# Nanobody substitutions against a KEOPS complex subunit

The target is a KEOPS complex subunit from unclassified Candidatus Bathyarchaeota.

Target sequence: MAEARIRLTYEDEATARAVHEAISPDNYQAPEGIDVEAEREGAMLRIRVKTRRLRSLLPTLDDLLACVQAAERALEAVEGRKI

Starting nanobody, numbered sequentially along the chain: QVQLQESGGGLVQAGGSLRLSCAASGGTSSILIMAWFRQAPGKAREFAAGILVSSGETDYEDSVKGRFTISRDNAKNTMYLQMNSLKPEDTAVYYCAARAGIEVKSKPLTSSPLYWGKGTQVTVSS

Modelled complex:
Amino acid sequence: MAEARIRLTYEDEATARAVHEAISPDNYQAPEGIDVEAEREGAMLRIRVKTRRLRSLLPTLDDLLACVQAAERALEAVEGRKI
Amino acid sequence: QVQLQESGGGLVQAGGSLRLSCAASGGTSSILIMAWFRQAPGKAREFAAGILVSSGETDYEDSVKGRFTISRDNAKNTMYLQMNSLKPEDTAVYYCAARAGIEVKSKPLTSSPLYWGKGTQVTVSS
């Protein structure tokens, strides 16, 4: 079982909350054999990614980070601010 | 910024052995995963072996399992690939790769750095 941890710190709690929601199980479906958990603490988001095989961790991180980037860009467009 | 330098490639007869080294320098404290990829002539670059820095857990492509062993010297920030029972189909350029950990502060995530070495040629003659 391979695991990676990601820490994202935003300028405010509202931004962190929006990104957290975008990657929640309701909005982000991990492939079978992959476990993605996220916890928010104020403006900080901690993400844990677990995979059965280490070779799977690389593409999984790429996919998850793309989802985070999409959420960040969507917030920038709606709020008219640079995150 | 992480810089990766491979060494240890060369020409070897089938059945022989080689040991590749990958020395990492720069911001090495943030490295999460180190891996060896290889690219045979006319083929895509493929994963060969990897190691998770935090736990030492390893993974291998099926075609090299049991013949190749990946290891890492934490004190030297150097990863090794011991290649035994080499076959002509192992002929390739071998690349060291490293993925840095991810921490973003008060700005959008722009990319997750994946660093590559320039490669070392391994040639296995029959």

All structures and binding effects here are model predictions, and experiments might show something different.

## L52→F and I102→L

The starting nanobody is the first baseline. Its L52, in CDR2, rests against target L54, while I102, in CDR3, packs on target I6 and L65 and forms a backbone hydrogen bond with target R7. This variant makes them phenylalanine and leucine.

The modelled interaction gets weaker, so the baseline stays. No reliable pose emerges. Both positions remain hydrophobic, which suggests that shape matters at one or both.

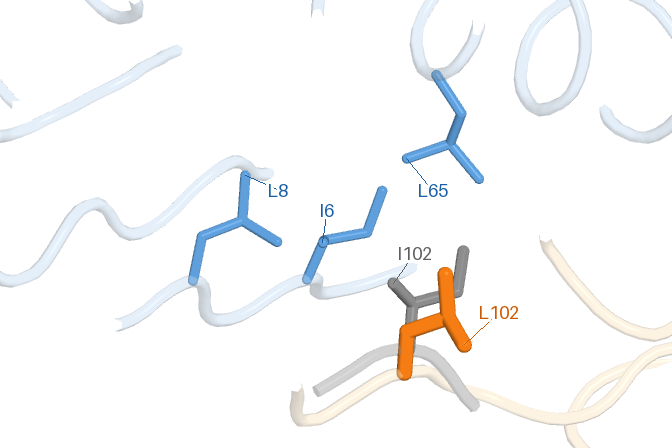
I102→L beside target I6, L8 and L65, with the old side chain in gray, the new one in orange and target residues in blue. Dashes in these pictures mark polar contacts in a single prediction; only those that persist from model to model count as bonds in the text.

## L32→I and L52→V

L32, in CDR1, only grazes target A4 and L61, and L52 packs on target L54. Both become β-branched residues.

Again the modelled interaction weakens, and the variant is set aside. Its placement is uncertain. Valine may be too short to reach target L54, but the isoleucine could equally be responsible.

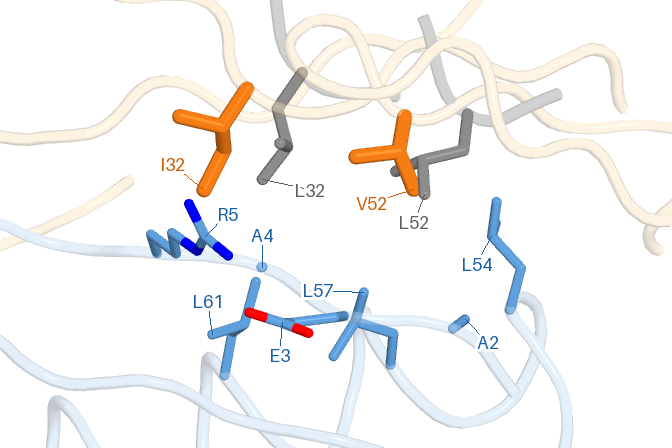
L52→V and L32→I near target A4, L54, L57 and L61.

## R99→W

R99, in CDR3, packs on target L58 and forms a salt bridge with target D62. Tryptophan replaces it.

The modelled interaction gets stronger, and this variant becomes the baseline. W99 packs on target I6, L58, L61 and L65, spanning strand and helix. Binder L114 now lies against target D62, while hydrogen bonds from binder E57 to target M1 and from binder T110 to target Q69 disappear. Covering this hydrophobic patch with a broad ring is probably worth more than the lost polar contacts.

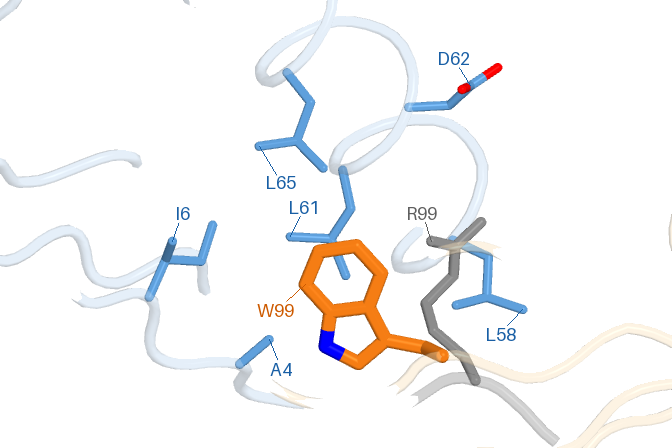
R99→W among target A4, I6, L58, L61, D62 and L65.

## L52→H and W99→Q

Binder L52 contacts target L54, and W99 covers target I6, L58, L61 and L65. Both receive more polar side chains.

The result is a weaker modelled interaction with no dependable pose, and the baseline keeps both residues. Histidine and glutamine probably suit these nonpolar surfaces poorly, though their effects cannot be separated.

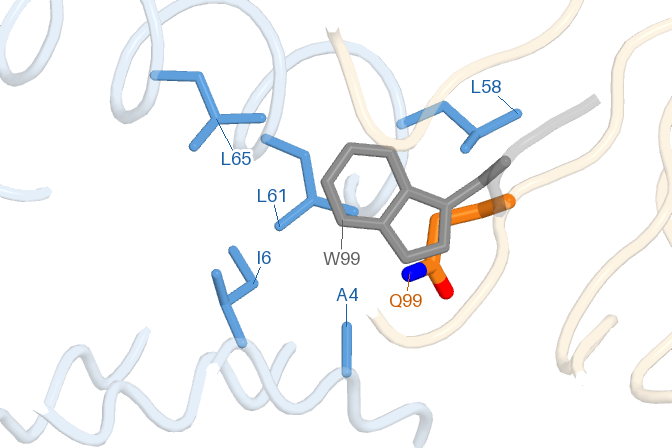
W99→Q with target A4, I6, L58, L61 and L65.

## K107→G

K107, in CDR3, has no lasting contact with the target. Glycine removes its side chain.

This strengthens the modelled interaction, and G107 is carried forward. Its backbone forms a hydrogen bond with the backbone of target T9. Glycine allows backbone angles that other residues disfavor, which may let the loop settle against the target's strand.

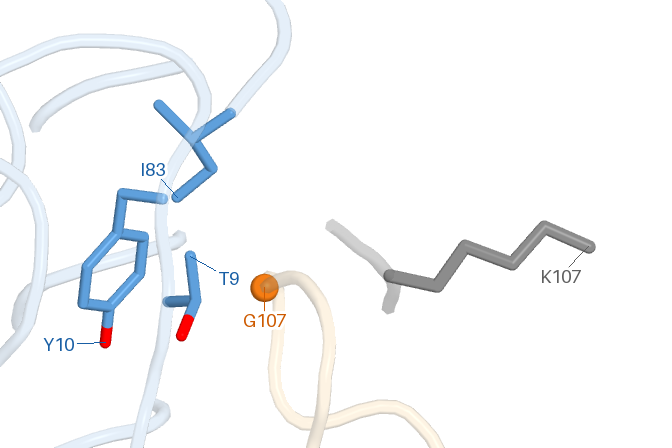
K107→G near target T9, Y10 and I83, with the old binder laid onto the new pose.

## E103→D

E103, in CDR3, packs on target R7 and forms a salt bridge with it. Aspartate carries the same charge on a shorter side chain.

The modelled interaction is essentially unchanged, so the baseline retains E103. D103 preserves both the packing and the salt bridge, presumably because the flexible arginine can meet either acid.

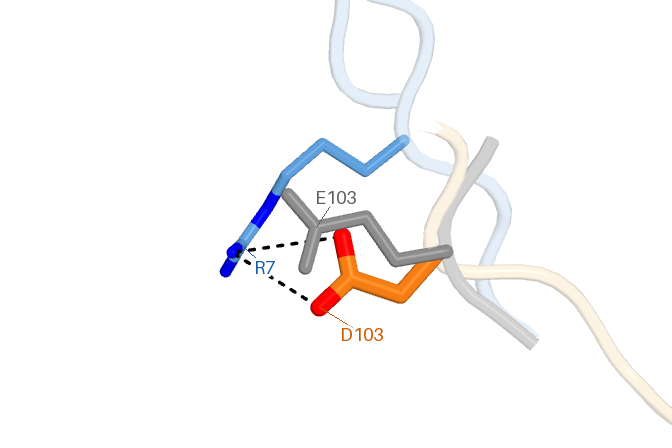
E103→D beside target R7.

## E103→D and L114→S

Here the shortening of E103, the partner of target R7, is combined with serine in place of CDR3's L114, which packs on target L58 and D62.

The modelled interaction gets much weaker, and neither substitution is kept. The binder has no convincing pose. Since E103→D alone is neutral, suspicion falls on the serine or on the combination.

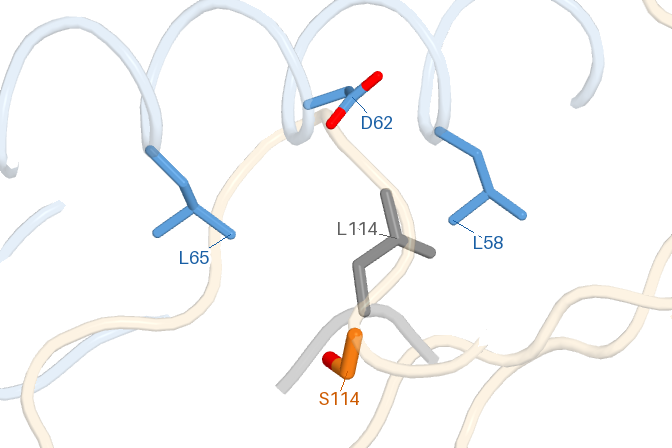
L114→S near target L58, D62 and L65, with the variant laid onto the earlier design's pose.

## L114→S

Serine now replaces L114, the leucine against target L58 and D62, with no other change.

The modelled interaction weakens, and leucine stays. S114 leaves target L58 and only brushes target D62. Elsewhere, binder D59 and Y60 gain polar contacts with target R55, and D59 stops packing on target R53. A small polar side chain probably cannot replace leucine's cover of the helix. The drop is smaller than with E103→D present, so that substitution may not be neutral in every setting.

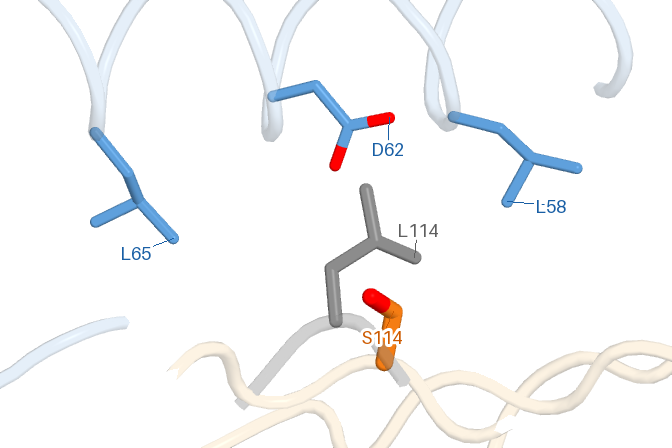
L114→S with target L58, D62 and L65.

## L52→M and S106→R

Binder L52 packs on target L54, while S106, in CDR3, lightly touches target T9. They become methionine and arginine.

Together they make the modelled interaction stronger, and both enter the baseline. M52 still packs on target L54, and R106 grazes target T9 and E11. Methionine's flexibility or arginine's positive charge near the glutamate might help, but no salt bridge appears and neither substitution can be credited alone.

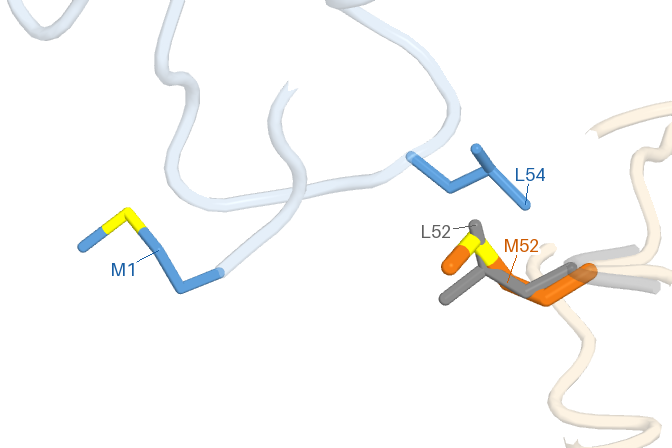
L52→M beside target M1 and L54.

## E57→D and S112→G

E57, in CDR2, has only marginal contact with target L54, as does CDR3's S112 with target L65. Both side chains are trimmed.

A stronger modelled interaction follows, and the pair is adopted. D57 still just grazes target L54, and G112 makes no steady contact. Binder P108 and L109 even lose their packing on target I83 and L65, respectively. The contacts do not explain the gain.

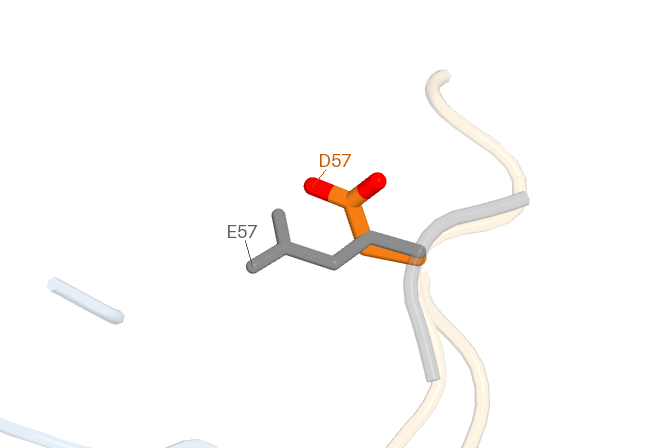
E57→D, with no target residue close enough to be drawn.

## G101→A and L114→S

G101, in CDR3, skims target R5 and I6, and L114 in the current baseline packs on target D62. This variant adds a methyl group at 101 and puts serine at 114.

The modelled interaction is far weaker, without a reliable pose, and the baseline stands. Alanine might crowd the target's strand, but the serine is already a known liability and could account for the loss.

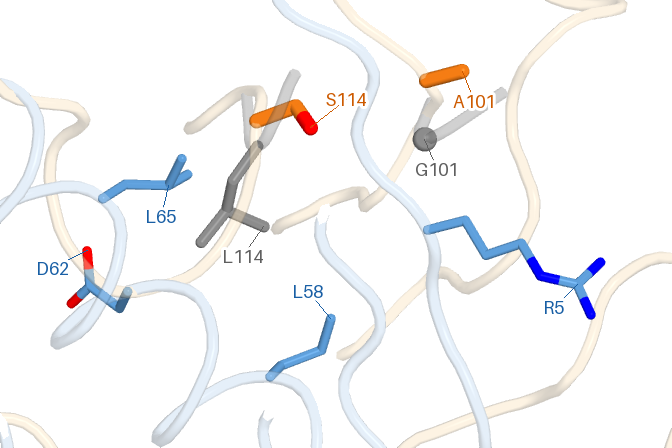
L114→S and G101→A near target R5, L58, D62 and L65, with the variant laid onto the earlier design's pose.

## D57→E and L114→S

Binder D57, which grazes target L54, returns to glutamate, while L114, against target D62, becomes serine.

The modelled interaction weakens sharply, and the variant is dropped. E57 forms a hydrogen bond to the backbone of target M1, and binder I33 and I102 gain packing. However, S114 hardly reaches target D62, binder R45 loses its salt bridge with that residue, and binder F37 and W99 lose target P59 and A4, respectively. Leucine may help seat the nanobody framework against the helix.

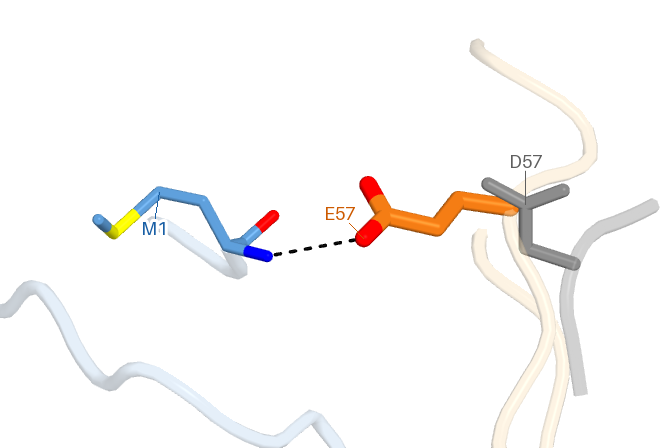
D57→E beside target M1.

## S111→G and L114→S

S111, in CDR3, makes no persistent target contact, whereas L114 packs on target D62. They become glycine and serine.

The modelled interaction gets much weaker, so neither is retained. G111 just touches target Q69, and S114 just touches target D62. Binder D59 and Y60 gain polar contacts with target R55, but binder F37 again loses target P59 and binder R45 its salt bridge. These recurring losses point toward the shared serine.

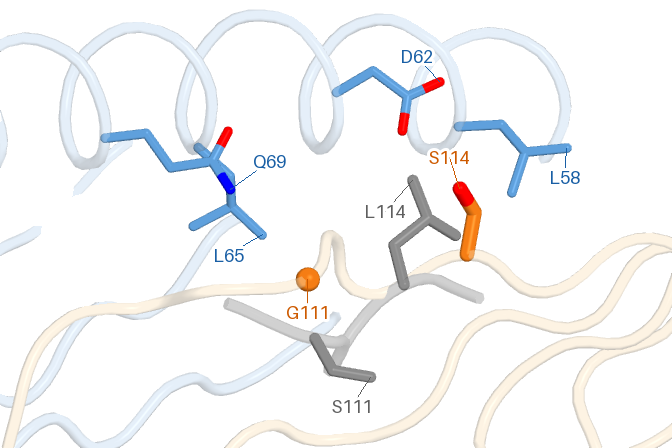
L114→S and S111→G with target L58, D62, L65 and Q69.

## L114→S in the updated baseline

L114, packed on target D62, is changed to serine by itself, this time in the design carrying M52, D57, R106 and G112.

The modelled interaction falls off steeply, and L114 remains. No trustworthy pose is found. Serine alone is therefore enough for a large loss in this baseline, and the preceding pairs say little about their other substitutions.

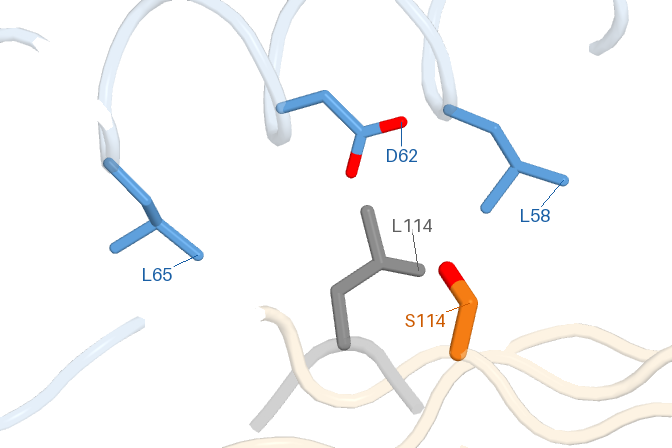
L114→S near target L58, D62 and L65.

## L114→K

Lysine replaces L114, placing a long, positively charged side chain where leucine packs on target D62.

The modelled interaction becomes far weaker, and the baseline is unchanged. K114 does pack on target D62 and forms a salt bridge with it, but the pose shifts. Binder W99 gains a hydrogen bond to target D62 while losing target A4, and binder I33 and F47 gain packing. The contact of binder F37 with target P59 disappears, as does the salt bridge from binder R45 to target D62. Lysine may merely take over R45's charge partner while giving up leucine's hydrophobic fit.

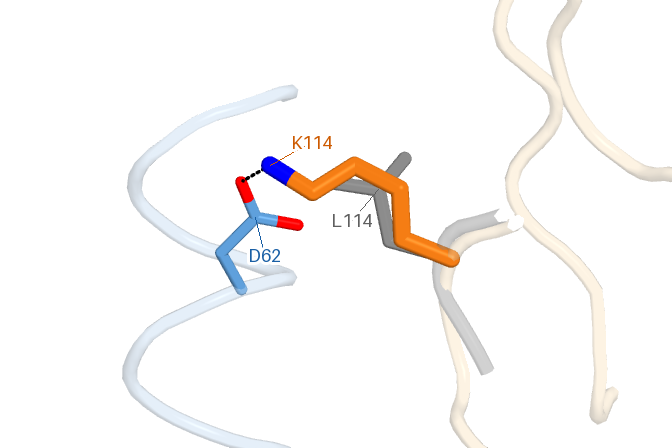
L114→K beside target D62, with the old binder laid onto the new pose.

## L32→D and L114→S

Binder L32 now has no steady target contact, and L114 lies against target D62. Aspartate and serine take their places.

The variant shows a much weaker modelled interaction and is discarded. Its pose is unresolved. Because the serine alone does comparable harm, the effect of D32 is unknown.

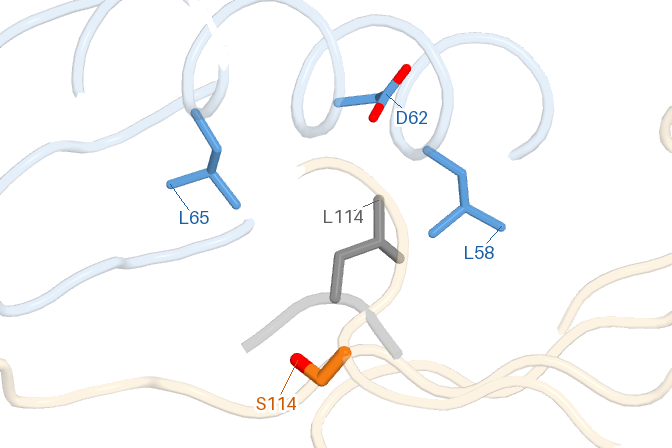
L114→S with target L58, D62 and L65.

## I51→T and L114→D

I51, in CDR2, brushes target L54 and becomes threonine. L114, on target D62, becomes aspartate.

The modelled interaction weakens greatly, no dependable pose appears, and neither change is kept. D114 would remove hydrophobic packing and set a negative charge beside target D62, a plausible cause, although T51 may contribute.

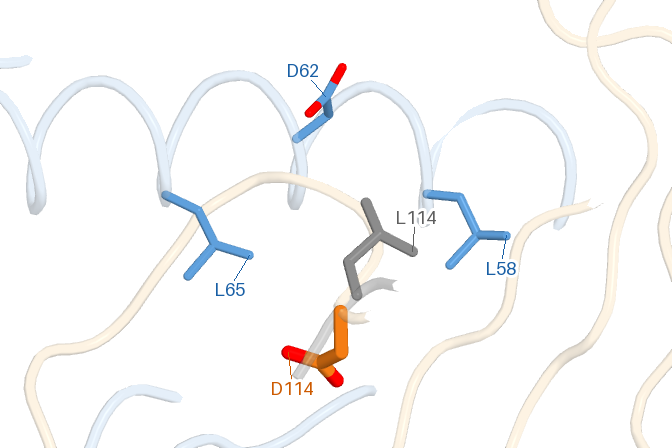
L114→D near target L58, D62 and L65, with the variant laid onto the earlier design's pose.

## D59→W and G101→T

D59, in CDR2, packs on target R53, L54 and R55, forms a salt bridge with R53, and accepts hydrogen bonds from the backbone of L54 and R55. Binder G101 skims target R5 and I6. Both are enlarged.

The modelled interaction gets much weaker, and the baseline holds. The binder cannot be placed reliably. Tryptophan cannot reproduce the carboxylate's bonds at the start of the target helix, and threonine may crowd the strand. Either could explain the result.

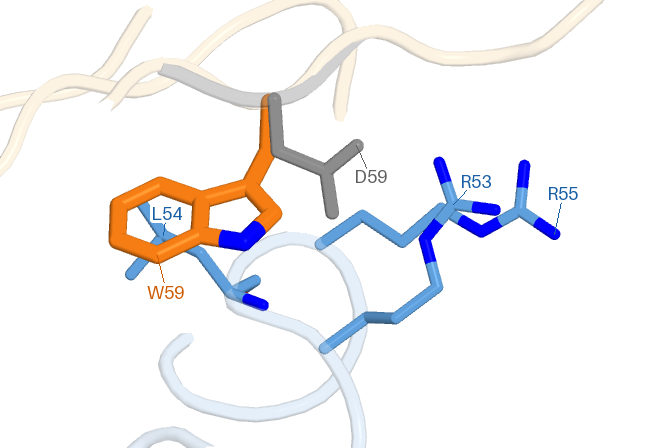
D59→W near target R53, L54 and R55, with the variant laid onto the earlier design's pose.

## D57→E and E103→D

Binder D57 lightly touches target L54, and binder E103 now only grazes target R7. One acid is lengthened and the other shortened.

The modelled interaction gets stronger, and this variant becomes the baseline. E57 and D103 make the same faint contacts as their predecessors, so the contacts neither explain the gain nor show which substitution provides it.

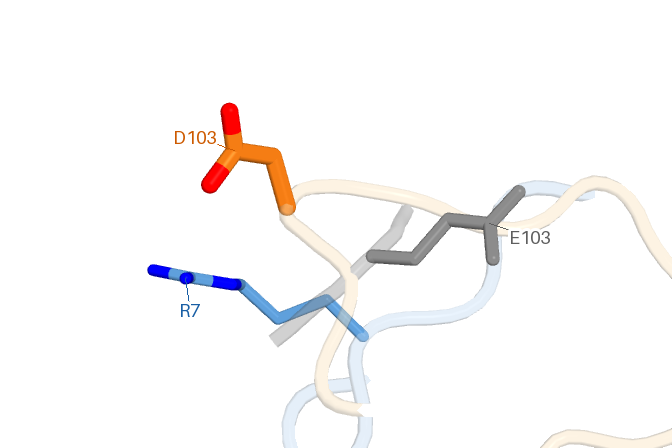
E103→D beside target R7.

## The final design

That last variant is the best overall, with a much stronger modelled interaction than the start and a confidently predicted interface. It carries L52→M, R99→W, E103→D, S106→R, K107→G and S112→G, with position 57 back at its original glutamate.

Final sequence: QVQLQESGGGLVQAGGSLRLSCAASGGTSSILIMAWFRQAPGKAREFAAGIMVSSGETDYEDSVKGRFTISRDNAKNTMYLQMNSLKPEDTAVYYCAAWAGIDVKRGPLTSGPLYWGKGTQVTVSS

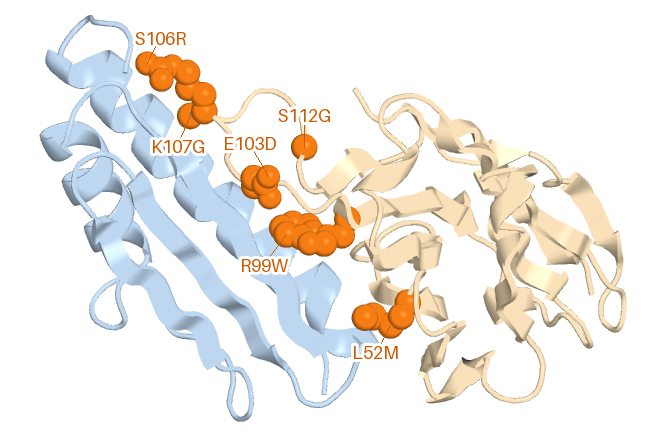
The final complex, with the target in pale blue, the binder in pale orange and side chains that differ from the start as orange spheres.

## What this target wants from a binder

The predictions favor hydrophobic cover between the target's strand and helix. Tryptophan at binder position 99 does better than arginine and ends up on target A4, I6, L58 and L61. Binder I33, F37, F47 and M52 extend the cover over target L54, L58 and P59. At binder position 114, leucine is favored even though it faces the acidic target D62, whose charge is met by binder R45.

Polar contacts flank this core. Binder D59 engages target R53 and the backbone of L54 and R55, while the binder's own D62 pairs with target R55, suggesting that acids suit this edge. In CDR3, the backbone of K105 bonds to target R7 and T9, and that of G107 to target T9, with glycine favored over lysine at 107. Binder P108, L109 and P113 pack around target L8, L65, Q69, E72 and I83.

Above all, the predictions argue against small polar or charged residues at binder position 114, even one that adds a salt bridge. Replacing D59, enlarging G101, putting glutamine at 99, or using phenylalanine, valine or histidine at 52 also looks unfavorable, though that evidence comes only from paired substitutions.